Researcher: The target is a bacterial protein of the phage integrase family: MIVTYNAAARATLPRAQRKKINYFQPEEIFRILQALESEPLKWQTITHLLIVTGARRGEIMGLKWENVHLDERYLYIEVNLRYSKARGIYEETPKTGETRYIPIPAETVTLLREYRAEQEKLRELNGDRWQNDEGFLFTRDDGQVMHPDSITAWLNKFSKRHDLPHINPHAFRHTVASVLIANHTDVVTVARQLGHSSPATTEMYYAHLIEQSRVQAGECIADVMLRQYKPTDNNQQGK
The starting minibinder is: SEEEEEARERLQLMLFVAMEESDDNPTDTAILDDWEERFEEFIRERGGPNAESYTAQAQILLDVLREEVRRNQ

Structure prediction before any mutation:
Amino acid sequence: MIVTYNAAARATLPRAQRKKINYFQPEEIFRILQALESEPLKWQTITHLLIVTGARRGEIMGLKWENVHLDERYLYIEVNLRYSKARGIYEETPKTGETRYIPIPAETVTLLREYRAEQEKLRELNGDRWQNDEGFLFTRDDGQVMHPDSITAWLNKFSKRHDLPHINPHAFRHTVASVLIANHTDVVTVARQLGHSSPATTEMYYAHLIEQSRVQAGECIADVMLRQYKPTDNNQQGK
Amino acid sequence: SEEEEEARERLQLMLFVAMEESDDNPTDTAILDDWEERFEEFIRERGGPNAESYTAQAQILLDVLREEVRRNQ
């Protein structure tokens, strides 16, 4: 008898611990941005880009100056910087559908121009020791490419220095998704912004989601126009 | 209501993250079974008057992702 109620069942088995989706509230993003103002410009710039783009860590760490279009105000994401013991640091071309243009705001353009000027000074100080033939946006002090995991280690120390919550770079990506969702951006557009690799799957889900959203919109209209007001119960008009 | 809007936002984020994890693990069916349980638990706790809608959204996504995983086998 499935309708039999047992109060002990509500006091039930302990829940298995389930992994929570990490993302930041607006207040936490504000605190992070404020704390960044006192940090070295390179790390401030890396973190700023993670926050405003939601791009993967390796996508930001693999950016090159040729991908930064300051006058047109966009970034072009086309590689994901990776590390393995067997290969060391290497570039992985994103799967089909993961390359993308990301518009950037004026504040980001300003920051990138300041960072470019600082990197040029560092290049001049190093002279012949500067080793950035690939044109990476973010480099070690000698111009060589950074390990893509270095931002994760830096953020861990940064968060402790400033008494901030633990910062996993992937949480910025989920935060961008959450912000877009809160502003009623459809999940397919969110997926495209964030570089999902399966466009057919995303489009098929989008088609089903639009159909359901249109049904929900129709029900909202019906609730207001047909169901909420009852002509025989018209007490607000002064019975 | 604010509670209903928060639940909608959380479901949408769950849908996005499920999509992302499946994309990163294109042959793994166990991830999708785990997500199905996570959706069921969330909808039981927070679905309220929207439980049927949330269930439909989650099931549509899982059906699409399972089909994609099958194609990648």
How does it sit?

Modeller: All structures and outcomes here are computed, not measured, and may be mistaken. Binder helix 1 lays L13, F16 and V17 against a largely hydrophobic target surface including I21, A177, I181 and L194, while its E20 pairs with target R173. Helix 2 offers acidic residues to target R18, and helix 3 rests on target T201, M204 and Y205. Each mutant is compared with the incumbent, the best binder so far.

Researcher: Is binding enhanced by M19L with E20K?

Modeller: No, predicted binding is greatly diminished, with no reliable pose. In helix 1, M19 touched target V187 and Y205. Lysine at 20 would face target R173 with like charge, a plausible but unisolated cause.

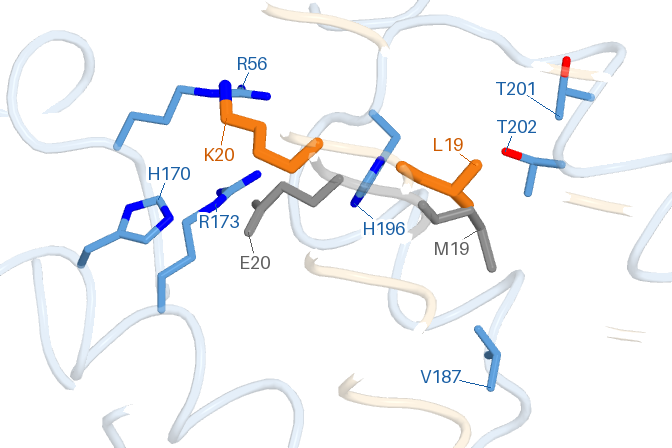
M19L and E20K overlaid on the earlier pose near target R173 and V187, with old side chains gray, new ones orange and target residues blue. The close-ups each come from a single predicted structure, whose polar contacts are dashed; the text follows the consensus of the predictions, so the two can differ.

Researcher: Where does L13S, E20Q and E68N land?

Modeller: Far below the incumbent, with no dependable predicted placement. Serine shrinks the leucine that met target I21, Y23 and I181, glutamine removes the charge facing R173, and asparagine shortens helix 3's link to T201. Any could contribute.

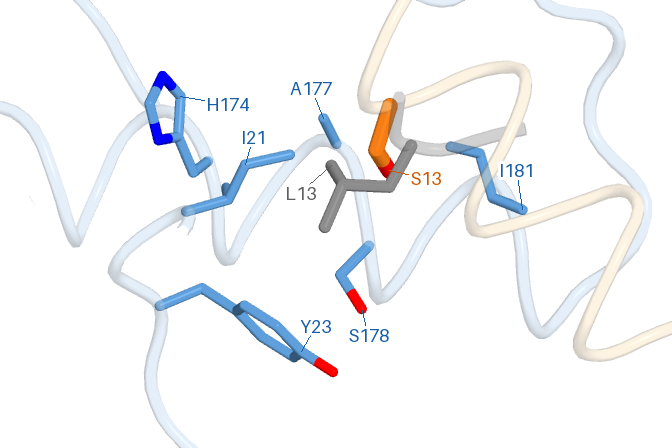
L13S overlaid on the earlier pose near target I21, Y23 and I181.

Researcher: Is V64I a downgrade?

Modeller: No, a predicted upgrade, and the new incumbent. This helix 3 residue keeps target T201 and trades M204 for Y205. The pose shifts, bringing binder F16 against target I181 and V187, so the extra carbon may help by reseating the binder.

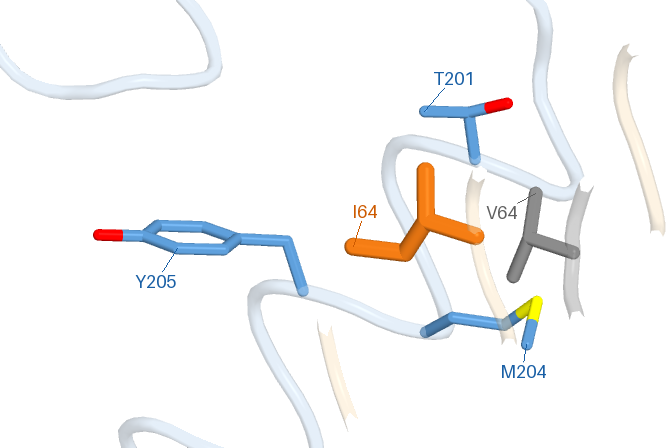
V64I near target T201, M204 and Y205, with the old binder overlaid on the new pose.

Researcher: Would binding suffer with E5H, L13N and V17W?

Modeller: Yes, severely in the prediction, leaving the pose uncertain. E5 had hydrogen-bonded to target H184. Asparagine puts a polar group at a hydrophobic site, and tryptophan may crowd target I21 and H174, which V17 touched.

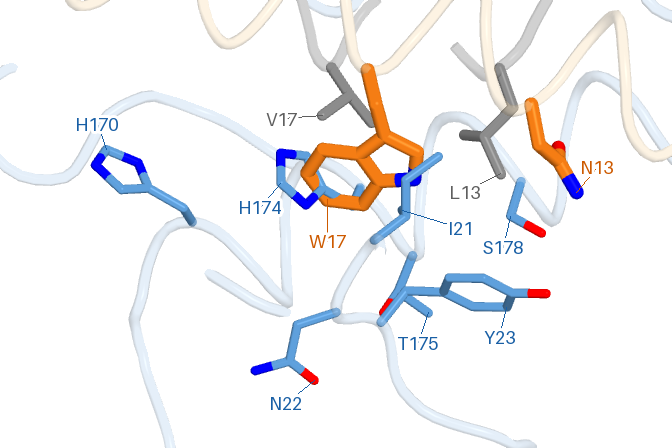
L13N and V17W overlaid on the earlier pose near target I21, Y23 and H174.

Researcher: How do E6A and E9Q affect the bound state?

Modeller: Its predicted stability is essentially unaltered, so the incumbent stays. Position 6 has no lasting contact either way. Q9 keeps target I181 and adds A182 in a shifted pose, suggesting neither charge is essential.

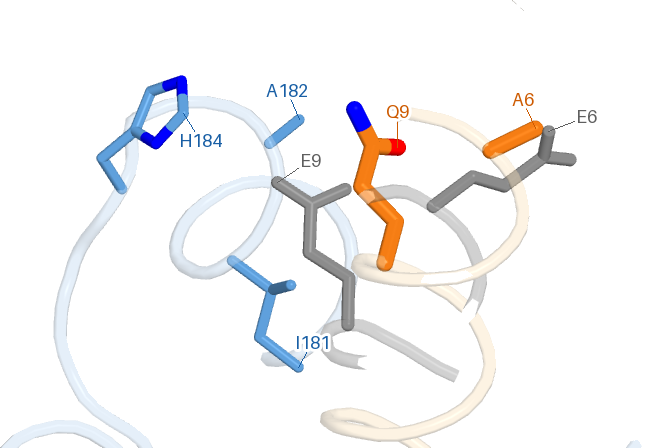
E6A and E9Q near target I181, A182 and H184.

Researcher: Do R38V, D63Y and I64L strengthen binding?

Modeller: No, predicted binding gets much weaker, without a trustworthy pose. R38 lay against target R18, D63 grazed M204, and I64 met T201 and Y205. Altered helix 3 packing might matter, but these contacts don't identify the cause.

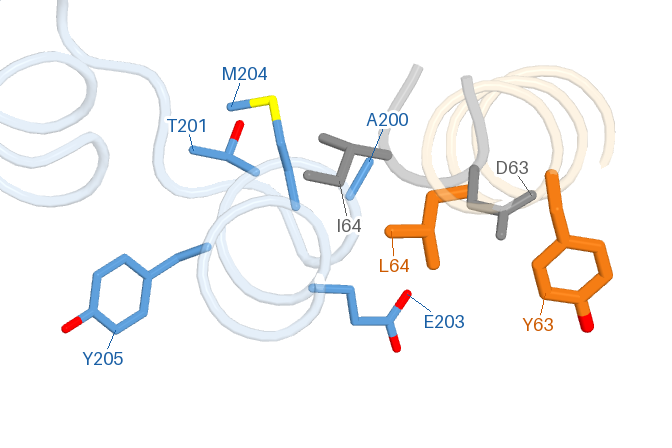
D63Y and I64L near target T201, M204 and Y205.

Researcher: Does L13M, V17F and E20S enhance binding?

Modeller: No, it is predicted to fall sharply, and no pose is convincing. Serine gives up the salt bridge to target R173, while both hydrophobic side chains meeting target I21 change shape. Their effects can't be separated.

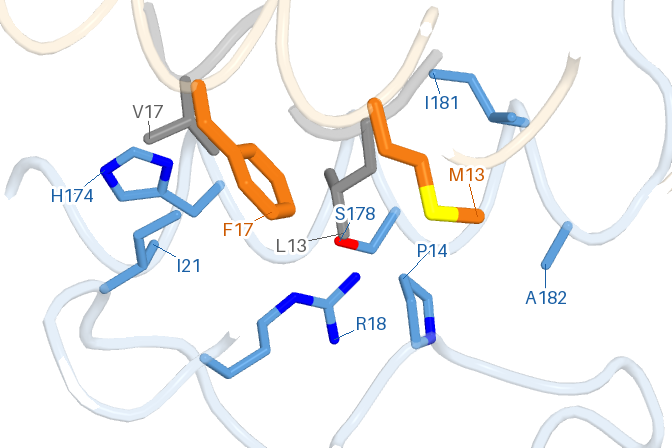
L13M and V17F near target I21, H174 and I181.

Researcher: Where does V17N alone land?

Modeller: Far below the incumbent, with no reliable modelled pose. Valine sat against target I21 and H174. Asparagine is similar in size but polar, so this site probably needs a nonpolar side chain.

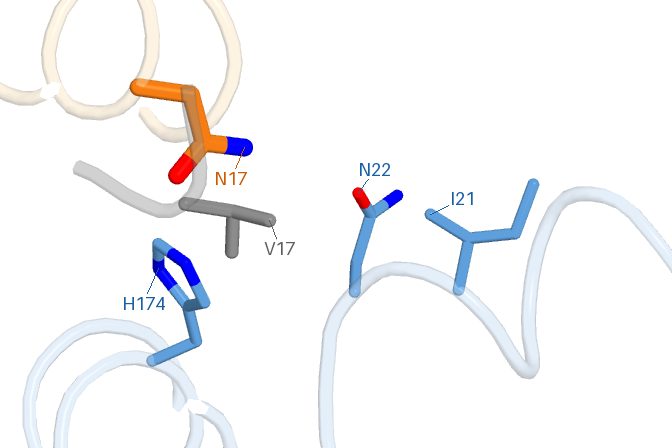
V17N near target I21, N22 and H174.

Researcher: Is F16V, M19H and I64W a downgrade?

Modeller: Yes, a large predicted downgrade, with placement unresolved. Valine could hardly fill F16's pocket, lined by target A177, V190, A191 and L194. However, histidine beside target H196 or bulky tryptophan beside T201 could also hurt.

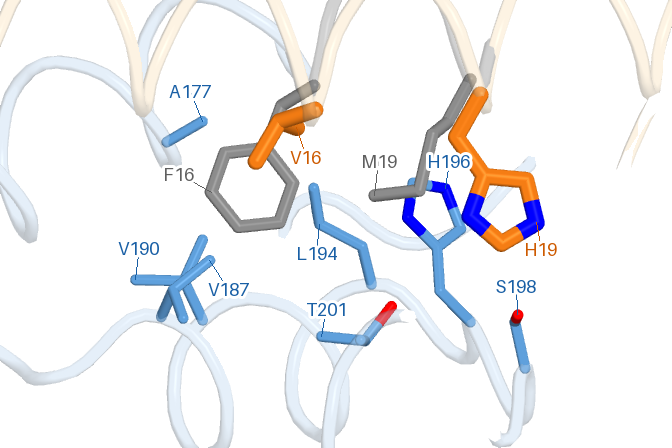
F16V and M19H near target A177, V190, L194 and H196.

Researcher: Would binding suffer with E9I and R38S?

Modeller: No, predicted binding improves, and this mutant becomes the incumbent. In a shifted pose, I9 covers target A182 as well as I181, a suitably nonpolar patch. In helix 2, S38 removes a positive charge beside target R18 and hydrogen-bonds to the K19 backbone. Either mutation could be responsible.

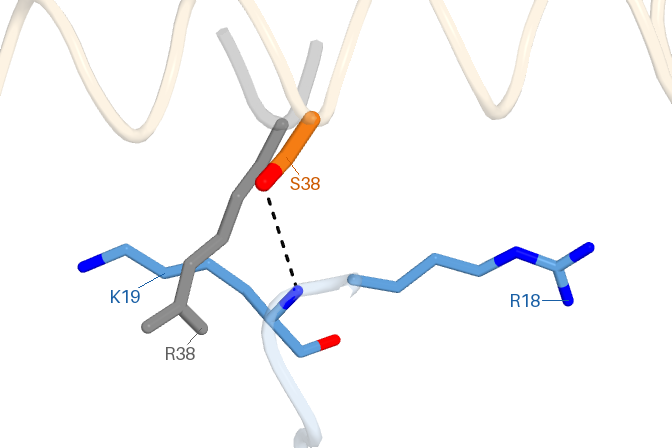
R38S near target R18 and K19.

Researcher: What is the impact of R10E on the bound state?

Modeller: It is modelled as about equally stable, so the incumbent stands. Arginine only brushed target I21 and Y23, and glutamate finds no lasting partner.

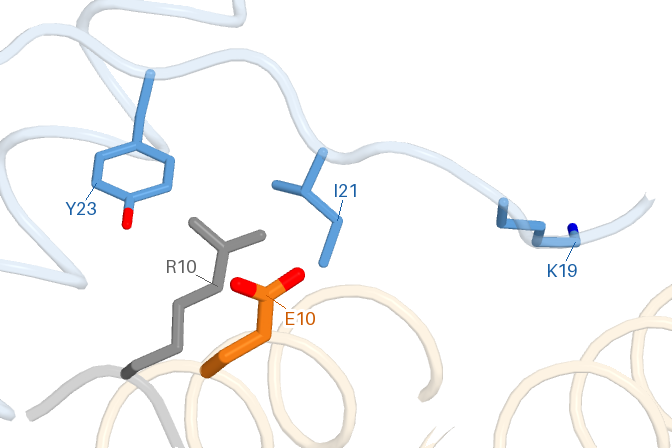
R10E near target K19, I21 and Y23.

Researcher: Do R10E, L11F and E20D together strengthen binding?

Modeller: Yes, in the prediction, and all three are carried forward. D20 keeps the salt bridge to target R173, adds one to R56, and hydrogen-bonds to H196 instead of H174. E10 now pairs with target R18, while position 11 still has no stable contact. The shorter acid may fit this basic site better, though it isn't isolated.

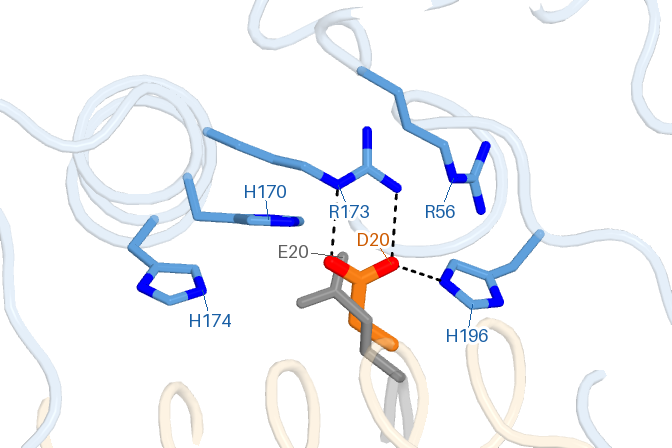
E20D near target R56, R173 and H196.

Researcher: Is binding enhanced by E10I with I31F?

Modeller: No, predicted binding is diminished. I10 loses the salt bridge to target R18 and only skims I21, while F31 loses a faint contact with K19. Binder E21 and W35 also leave K19, so a weaker hold on this basic loop may explain it.

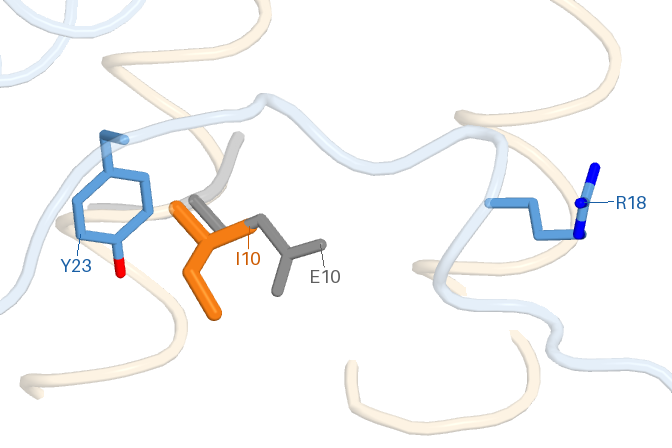
E10I near target R18 and Y23.

Researcher: Where does L13M with E21R land?

Modeller: Below the incumbent, as predicted binding goes. Methionine keeps leucine's target partners and adds H174, but arginine forfeits the salt bridge to target K19. The charge reversal looks the likelier cause, though methionine isn't cleared.

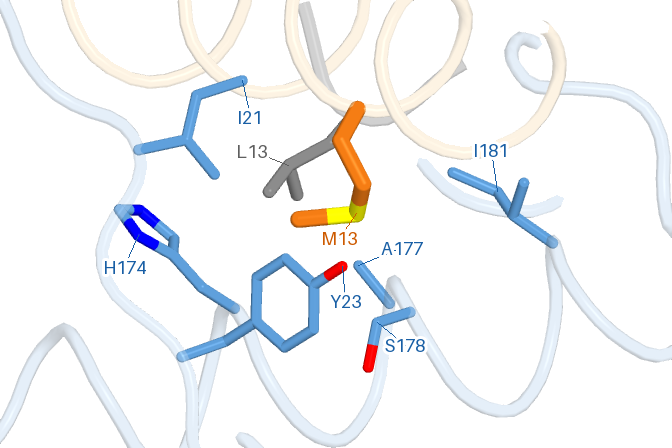
L13M near target I21, Y23, H174 and I181.

Researcher: Is E68V a downgrade?

Modeller: No, a predicted lateral move, and it isn't kept. Glutamate grazed target S198 and P199, and valine grazes T201, suggesting this position contributes little.

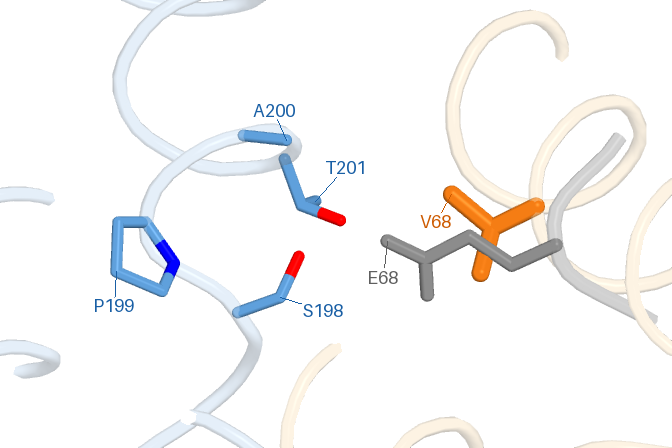
E68V near target S198, P199 and T201.

Researcher: Would binding suffer with D20E and E68L?

Modeller: Yes, it is predicted to suffer. E20 keeps target R173 but loses R56, and its hydrogen bond returns from H196 to H174. L68 settles against target P199 and A200. Since position 68 tolerated valine, this points toward aspartate at 20, without proving it.

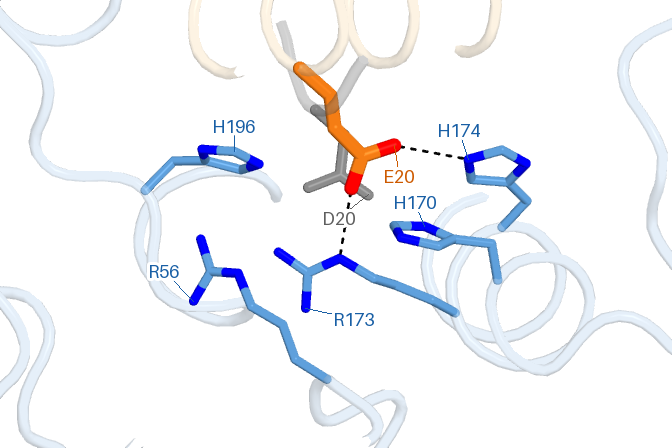
D20E near target R56, R173, H174 and H196.

Researcher: How does E41A affect the bound state?

Modeller: The computed stability barely moves, and the incumbent remains. Alanine still touches target R18 but loses the hydrogen bond to its backbone, which appears dispensable.

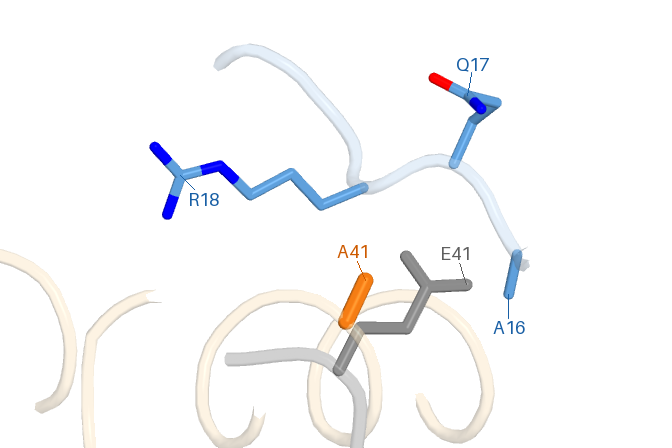
E41A near target A16, Q17 and R18.

Researcher: Does E37Q strengthen binding?

Modeller: No, predicted binding stays about the same. Glutamate rested on target A16 without a salt bridge, and glutamine only brushes R15 and A16, so the charge seems unimportant.

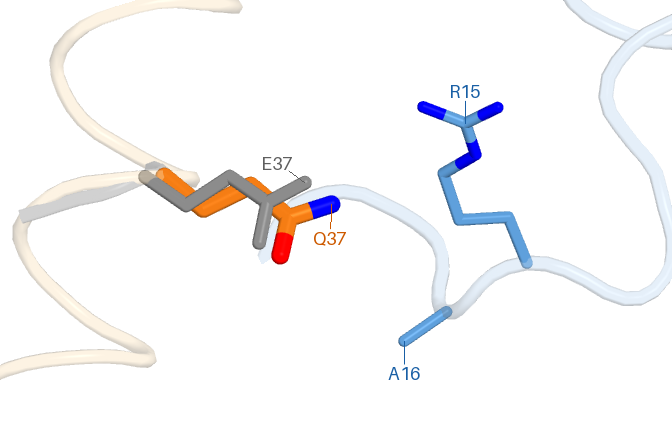
E37Q near target R15 and A16.

Researcher: Which design is best overall?

Modeller: The one carrying E9I, R10E, L11F, E20D, R38S and V64I: SEEEEEARIEFQLMLFVAMDESDDNPTDTAILDDWEESFEEFIRERGGPNAESYTAQAQILLDILREEVRRNQ
It is predicted to bind far better than the start, with a confidently modelled interface.

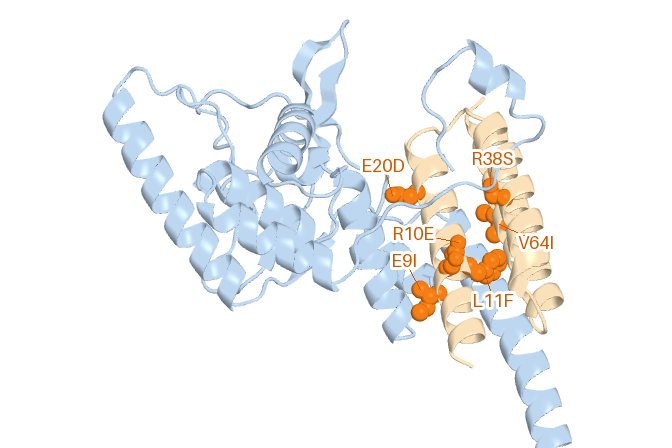
The final complex, target pale blue and binder pale orange, with side chains differing from the start as orange spheres.

Researcher: What does this target want from a binder?

Modeller: The predictions favor a hydrophobic face on binder helix 1: L13 and V17 against target I21, F16 in the pocket by target V190 and L194, and I9 on target I181. The evidence is clearest for V17, since the others changed only in combination. In helix 3, they favor isoleucine over valine at 64.

Around that core, they favor acidic side chains facing the target's basic ones: binder D20 toward R56 and R173, E21 toward K19, and probably E10 toward R18, along with a small polar residue at binder position 38. Binder positions 6, 37, 41 and 68 look tolerant. They disfavor a polar residue at 17 and, less certainly, polar residues at 13, a small one at 16, aromatics at 17, and losing the negative charge at 20 or 21.